Biochemist: The target is a GDSL-like protein from Leptospira: MVQEFPGAVNRGIGGDLTETLLERIEEDVLSLNPKVIVLEIGGNDLIQGKCLHITETNLNRILEKIPKFNPNIKIVILGIPPVRNQTVNRVSPVLNLTWISIIRPYKNVEFLDGWQFLREKDRPVLDSEFWPGQDKIHVNEKAYRAWIHKLKPILLPYL

The starting minibinder is: QIKNDKEYIAKFARLFSSIDAENVEVFFENMLEYLKEKGESASEKDIKAAEKMIKLAKEGKLDEIKKIFLENPELRELIINYGKSLI

Structure prediction before any mutation:
Amino acid sequence: MVQEFPGAVNRGIGGDLTETLLERIEEDVLSLNPKVIVLEIGGNDLIQGKCLHITETNLNRILEKIPKFNPNIKIVILGIPPVRNQTVNRVSPVLNLTWISIIRPYKNVEFLDGWQFLREKDRPVLDSEFWPGQDKIHVNEKAYRAWIHKLKPILLPYL
Amino acid sequence: QIKNDKEYIAKFARLFSSIDAENVEVFFENMLEYLKEKGESASEKDIKAAEKMIKLAKEGKLDEIKKIFLENPELRELIINYGKSLI
Repeated sequence: MVQEFPGAVNRGIGGDLTETLLERIEEDVLSLNPKVIVLEIGGNDLIQGKCLHITETNLNRILEKIPKFNPNIKIVILGIPPVRNQTVNRVSPVLNLTWISIIRPYKNVEFLDGWQFLREKDRPVLDSEFWPGQDKIHVNEKAYRAWIHKLKPILLPYL
Repeated sequence: QIKNDKEYIAKFARLFSSIDAENVEVFFENMLEYLKEKGESASEKDIKAAEKMIKLAKEGKLDEIKKIFLENPELRELIINYGKSLI
């Protein structure tokens, strides 16, 4: 992603939870005075079986902090994509719909829904084209390139 | 009981007011698969209700889904019980 978007800074932490992002977002992200923030968070909360109500509370608090710091920051939320794990796939649409509901009052927030372009047509699972094989919770490089393709027109005004 | 049901009814009514029909469709596709896994425990009425919701979501008719959810107590109970099973 950094190679496709010059000037981008990756502050992501693998395995990060909504709780831990909330603790660090001011120091690690907002301190950079970004024009745009791309958020991918909540998937590990689902994988770890965290209570959705607590996850929702943390998502609200994250979203509240960013405009309080700077109301002009563009926020792009990457939805939780389809995967091959059935438990994750059954819960992720609820979390995605929760994100979509939370962002409704905010004008500078956009949601990218991976379910629109990464799923099989006939069943609610990750398309085999995007599956890395035995790993049921991650997606392959082709899926990441599809994400980048969707991100480019949204991020272009801020580059 | 009543307090919990009101909270869940409001929550799912908000979620079905989404501008993104795809996750609503997936929610009901997953509910259909869940009902089919129960086999002998699932009623034909519940399966047909899930299939109707999927069709409406594919057509982008989320206002109709919300209306049916709010107006049909049996379907509402099915959806809320499924949603509770996820958490």

All structures and binding effects here are computed, not measured.

Suppose the binder acquires Asp20 to Asn, Glu29 to Leu and Glu33 to Arg. Asp20 touches target Ile100, Asp113 and Gln116, both glutamates touch target Pro124, and Glu29 salt-bridges target Arg119. Which way does binding move?

Structural biologist: Sharply downward, in the prediction, with no reliable pose. Removing three acids and adding an arginine probably suits this arginine-bearing surface poorly.

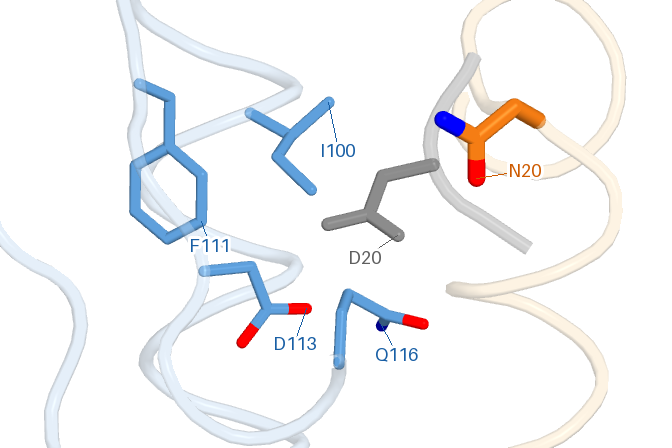
Asp20 to Asn near target Ile100, Asp113 and Gln116, with the old side chain gray, the new one orange and target residues blue. Only one of the repeated predictions is pictured each time, with dashes for its possible hydrogen bonds; some don't hold up in repeat predictions, and the text doesn't count them.

Biochemist: Do Glu25 to Ala, Tyr82 to Gln and Leu86 to Phe help? Glu25 grazes target Arg119, while Tyr82 grazes target Arg90 and Leu86 rests against it.

Structural biologist: No, predicted binding weakens. Gln82 hydrogen-bonds to target Arg90's backbone, Phe86 meets target Thr87, and Ala25 makes no lasting contact. The binder shifts and Asp20 loses its hydrogen bond to target Gln116, which may offset those gains.

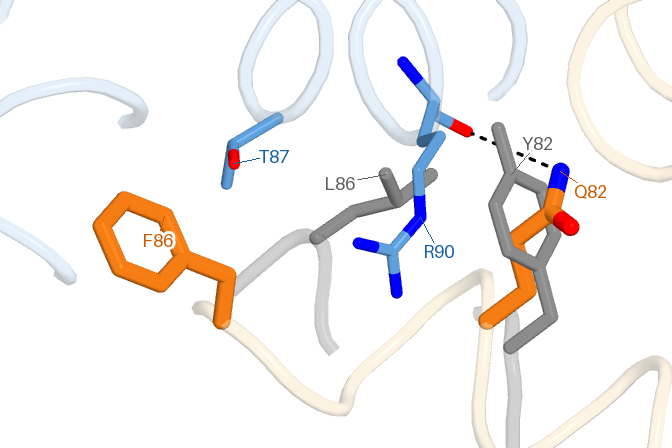
Leu86 to Phe and Tyr82 to Gln near target Thr87 and Arg90, with the old binder overlaid on the new pose.

Biochemist: Is Ser17 to Ala with Glu33 to Asp an improvement? Ser17 makes a backbone hydrogen bond with target Arg104, and Glu33 lies against target Pro124.

Structural biologist: No, it's a large predicted step backward. Ala17 loses contact and Asp33 only brushes target Arg90 and Pro124. Aspartate keeps the charge but may be too short.

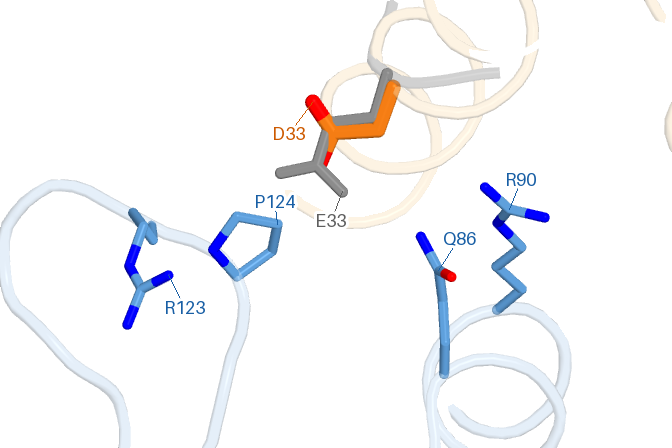
Glu33 to Asp near target Arg90 and Pro124.

Biochemist: Where would Val24 to Leu and Glu29 to Ile take binding? Val24 contacts target Leu97, and Glu29 pairs with target Arg119.

Structural biologist: Far downward, computationally, and the placement becomes uncertain. Isoleucine cannot form that salt bridge, a plausible cause, though Leu24 may contribute.

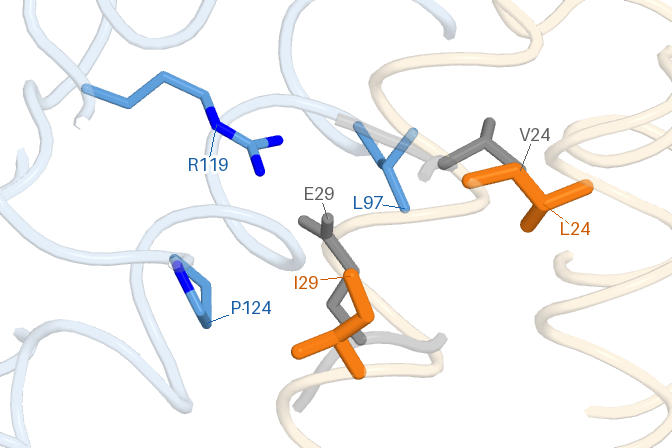
Glu29 to Ile and Val24 to Leu near target Leu97, Arg119 and Pro124.

Biochemist: Do Ile19 to Trp, Glu22 to Asp and Asn23 to Phe strengthen binding? Ile19 skims target Ile100, Glu22 meets target Trp115, Gln116 and Arg119, and Asn23 hydrogen-bonds to target Asn96 and Asp113.

Structural biologist: No, expected binding falls steeply, without a trustworthy pose. Two bulky rings may crowd the interface.

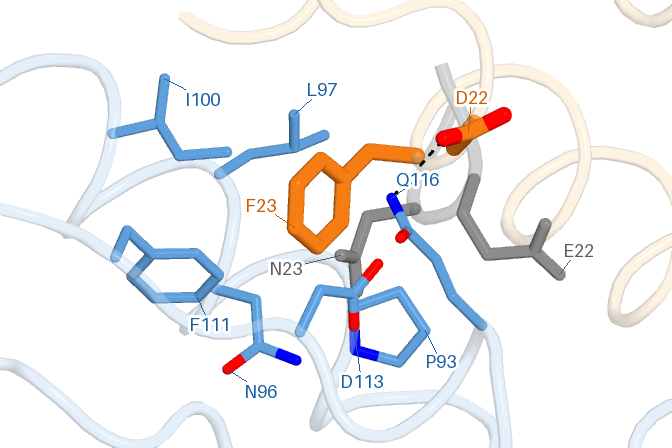
Asn23 to Phe and Glu22 to Asp near target Asn96, Asp113 and Gln116.

Biochemist: Would Arg14 to His, Leu15 to Met and Val26 to Leu be an advance? Arg14 hydrogen-bonds to target Ser101, Leu15 contacts target Leu97, and Val26 sits on target Pro93 and Trp115.

Structural biologist: No, a major predicted setback. Leu26 adds target Pro124, but the binder shifts, positions 14 and 15 disengage, and Lys11 loses its salt bridge to target Glu56. The first helix apparently loses its hold.

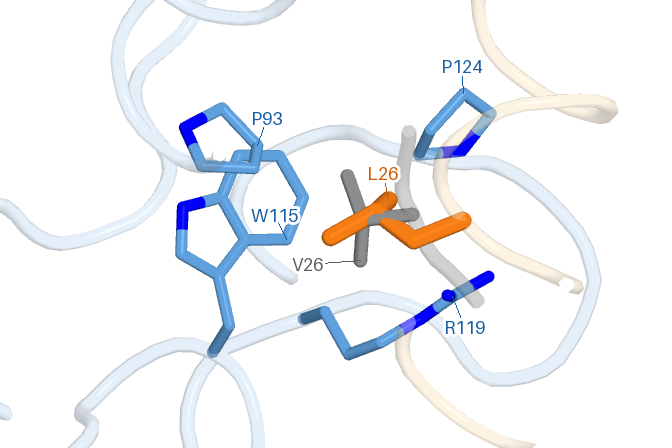
Val26 to Leu near target Pro93, Trp115 and Pro124.

Biochemist: Which direction with Glu22 to Tyr and Glu37 to Met? Glu22 salt-bridges target Arg119, while Glu37 salt-bridges target Arg90 and hydrogen-bonds to target Gln86.

Structural biologist: Strongly downward, as modelled. Tyr22 hydrogen-bonds to target Trp115's backbone and Met37 touches target Gln86, but these probably cannot replace both charge pairs and Asp20's hydrogen bond, which also disappears.

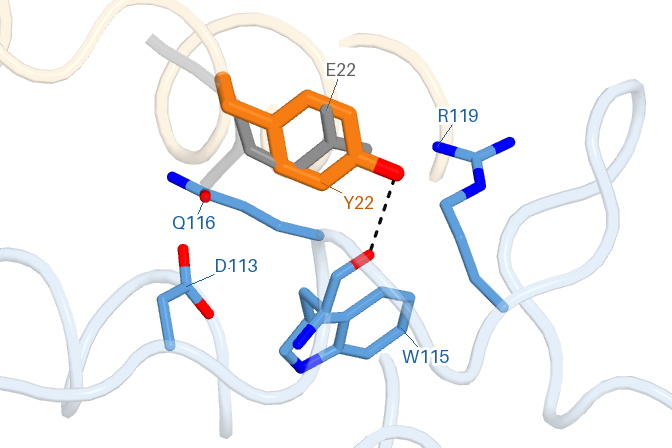
Glu22 to Tyr near target Trp115, Gln116 and Arg119.

Biochemist: Do Glu29 to Met, Asn30 to Asp and Glu37 to Asp help? The glutamates pair with target Arg119 and Arg90, and Asn30 hydrogen-bonds to target Asn89's backbone.

Structural biologist: No, predicted binding is much weaker, with no dependable pose. All three links may suffer: methionine is uncharged, Asp30 lacks an amide hydrogen donor, and Asp37 has less reach.

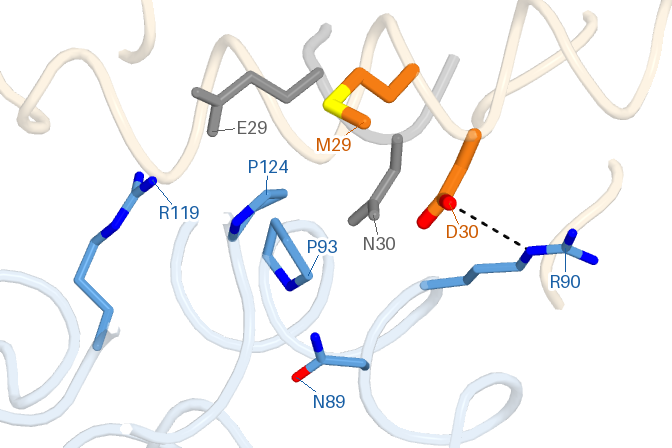
Asn30 to Asp and Glu29 to Met near target Asn89, Arg90 and Arg119.

Biochemist: Are Lys11 to Glu, Ile19 to Val and Val24 to Arg an improvement? Lys11 salt-bridges target Glu56, Ile19 brushes target Ile100, and Val24 contacts target Leu97.

Structural biologist: No, they're predicted to be far worse. Glu11 faces target Glu56, likely turning attraction into repulsion. Val19 loses contact, and charged Arg24 hardly reaches the hydrophobic target Leu97.

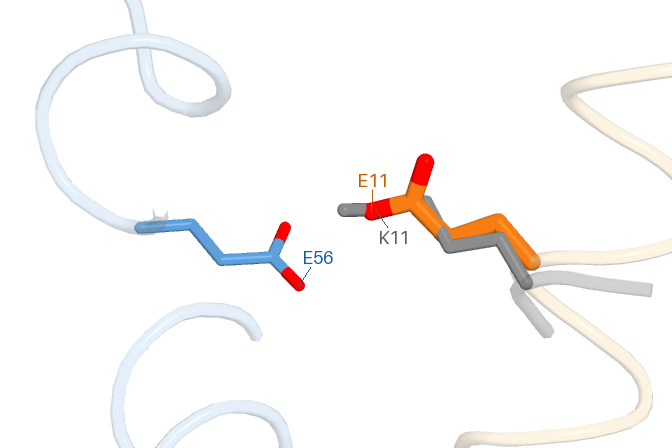
Lys11 to Glu near target Glu56.

Biochemist: Suppose we take Asn23 to Leu and Val24 to Ile. Both touch target Leu97, and Asn23 also contacts target Pro93 and hydrogen-bonds to target Asn96 and Asp113. Where does binding go?

Structural biologist: Upward, in the prediction, so this becomes the working design. Leu23 keeps those neighbors and adds target Trp115, while Ile24 only grazes target Leu97. Hydrophobic packing may be worth more here than asparagine's hydrogen bonds, though neither mutation appears alone. Ser17's hydrogen bond also goes, so it seems dispensable.

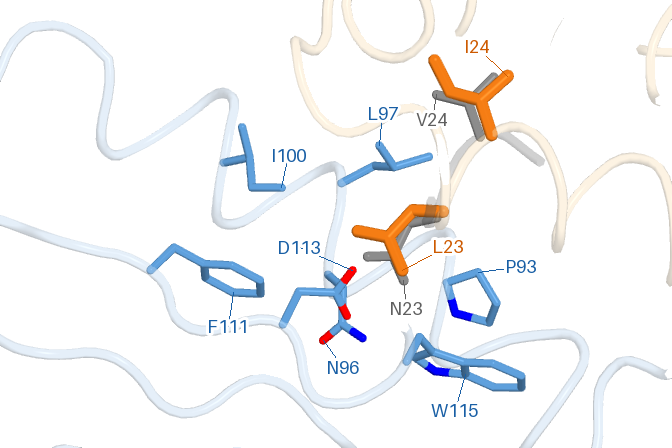
Asn23 to Leu and Val24 to Ile near target Pro93, Leu97 and Trp115.

Biochemist: Do Phe12 to Tyr, Glu22 to Thr and Glu25 to Gln help that design? Phe12 has no stable contact, both glutamates now salt-bridge target Arg119, and Glu22 also touches target Trp115 and Gln116.

Structural biologist: Yes, predicted binding goes up, and all three join the working design. Thr22 stays against target Trp115 and Gln116, Tyr12 brushes target Val94, Gln25 brushes target Arg119, and Ile87 reaches target Gly49. Glu29 may be partner enough for that arginine, but the contacts don't clearly explain the gain.

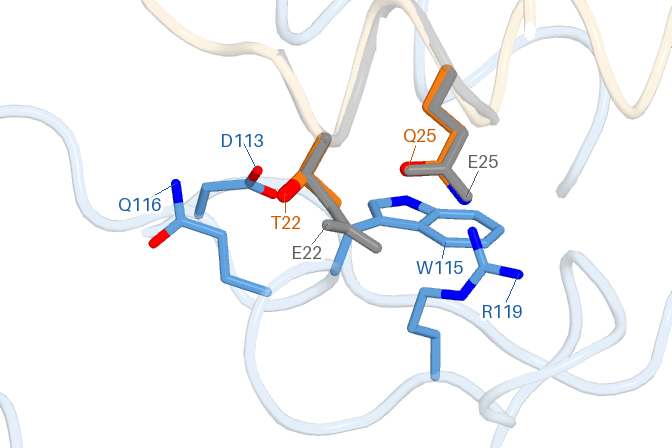
Glu22 to Thr and Glu25 to Gln near target Trp115, Gln116 and Arg119.

Biochemist: Do Ser18 to Val, Asp20 to His and Ala49 to Leu improve on it? Ser18 skims target Leu97, Ile100 and Arg104, Asp20 hydrogen-bonds to target Gln116 beside the like-charged Asp113, and Ala49 makes no contact.

Structural biologist: No, it's a predicted step backward. Val18 nestles against target Leu97, Ile100 and Ser101, His20 hydrogen-bonds to target Asp113 instead, and Leu49 stays clear. Despite the added contacts, losing the bond to target Gln116 may matter.

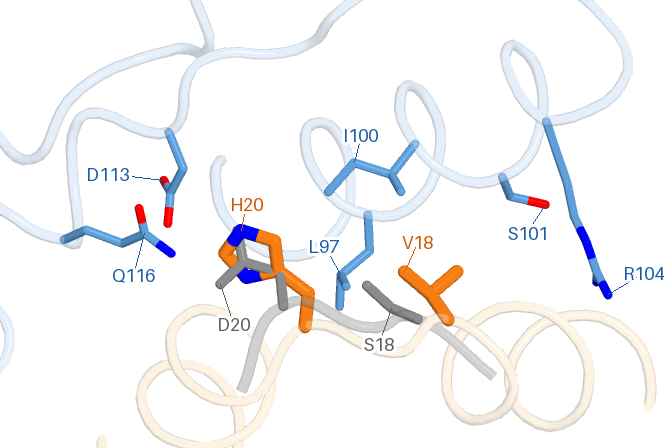
Asp20 to His and Ser18 to Val near target Leu97, Ile100, Asp113 and Gln116.

Biochemist: Which way with Gln1 to His and Asp20 to His? Gln1 is free of the target, while Asp20 touches target Ile100, Asp113 and Gln116.

Structural biologist: Downward, as computed. His20 retains only target Ile100. Since His1 makes no lasting contact, position 20 is the likelier cause.

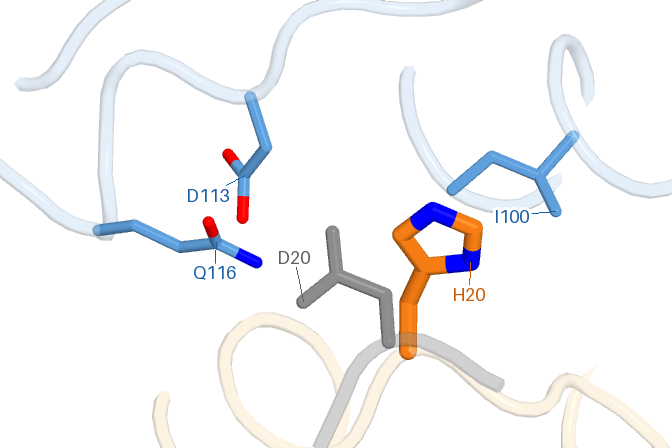
Asp20 to His near target Ile100, Asp113 and Gln116.

Biochemist: Do Arg14 to Gln and Tyr82 to Asp tighten binding? Arg14 now just brushes target Ser101 and Arg104, and Tyr82 brushes target Arg90.

Structural biologist: No, predicted binding drops sharply. Gln14 hydrogen-bonds to target Ser101, but Asp82 loses contact, and binder residues 24, 30 and 37 each lose an interaction. Perhaps Tyr82 supports the binder's fold.

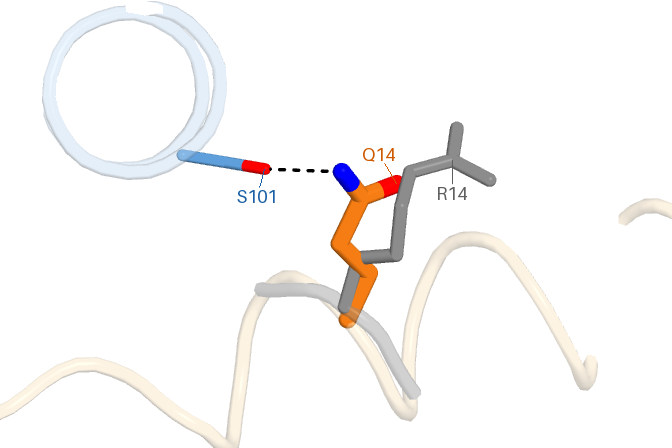
Arg14 to Gln near target Ser101.

Biochemist: Is combining Gln1 to His, Ser17 to Ala and Asp20 to His an improvement? Gln1 touches no target residue, Ser17 grazes target Arg104, and Asp20 hydrogen-bonds to target Gln116.

Structural biologist: No, modelled binding is weaker. His1 reaches target Cys51 and Ala17 still grazes target Arg104, but His20 keeps only target Ile100. Every His20 design lacks the hydrogen bond to target Gln116, suggesting it matters.

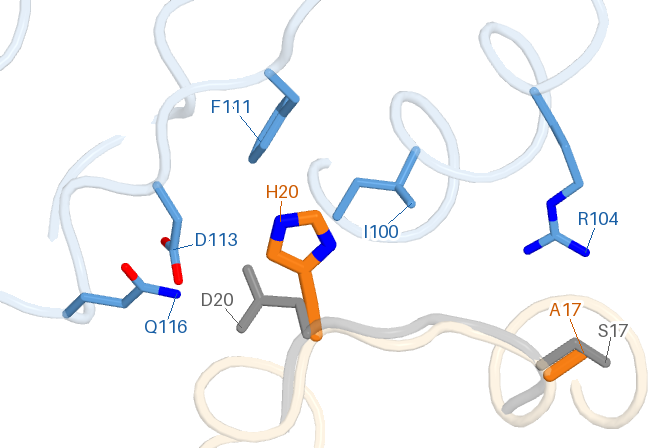
Asp20 to His and Ser17 to Ala near target Ile100, Arg104 and Gln116.

Biochemist: Where would Lys11 to Ile, Ile24 to Tyr and Glu29 to Asn move binding? Lys11 and Glu29 salt-bridge target Glu56 and Arg119, and Ile24 contacts target Leu97.

Structural biologist: Well downward, in the prediction. Ile11 and Tyr24 disengage, and Asn29 merely skims target Asp122. Arg14 takes over target Glu56 and Gln25 hydrogen-bonds to target Arg119, apparently without compensating.

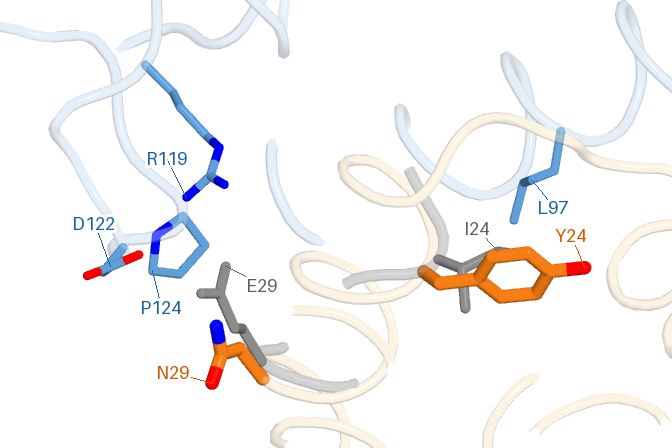
Glu29 to Asn and Ile24 to Tyr near target Leu97, Arg119 and Asp122.

Biochemist: Which design is best overall?

Structural biologist: The one carrying Phe12 to Tyr, Glu22 to Thr, Asn23 to Leu, Val24 to Ile and Glu25 to Gln. It has a confidently modelled interface and better predicted binding than the start: QIKNDKEYIAKYARLFSSIDATLIQVFFENMLEYLKEKGESASEKDIKAAEKMIKLAKEGKLDEIKKIFLENPELRELIINYGKSLI

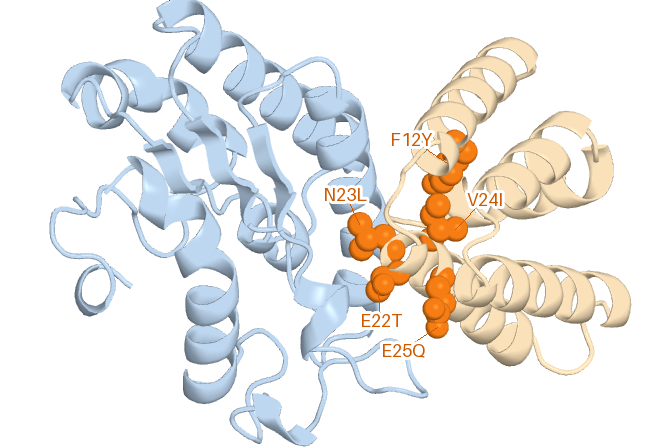
The final complex, with the target pale blue, the binder pale orange and mutated side chains as orange spheres.

Biochemist: What does this target want from a binder?

Structural biologist: The predictions favor a hydrophobic center, mostly on the binder's second helix. Binder Leu15, Leu23, Ile24, Val26 and Phe27 cover target Pro93, Val94, Leu97 and Trp115, with small, neutral Thr22 alongside.

Around it they favor matched polar partners: binder Lys11 with target Glu56, binder Glu29 with target Arg119, and binder Glu37 with target Arg90. Binder Asp20 and Asn30 supply hydrogen bonds, and binder Glu33 reaches target Pro124.

They disfavor designs that replace binder Glu29, reverse the charge at 11, shorten the acids at 33 or 37, or put histidine at 20, aromatic rings at 23 or 24, or arginine at 24. Because the mutations all come in groups, each single-position preference remains an inference.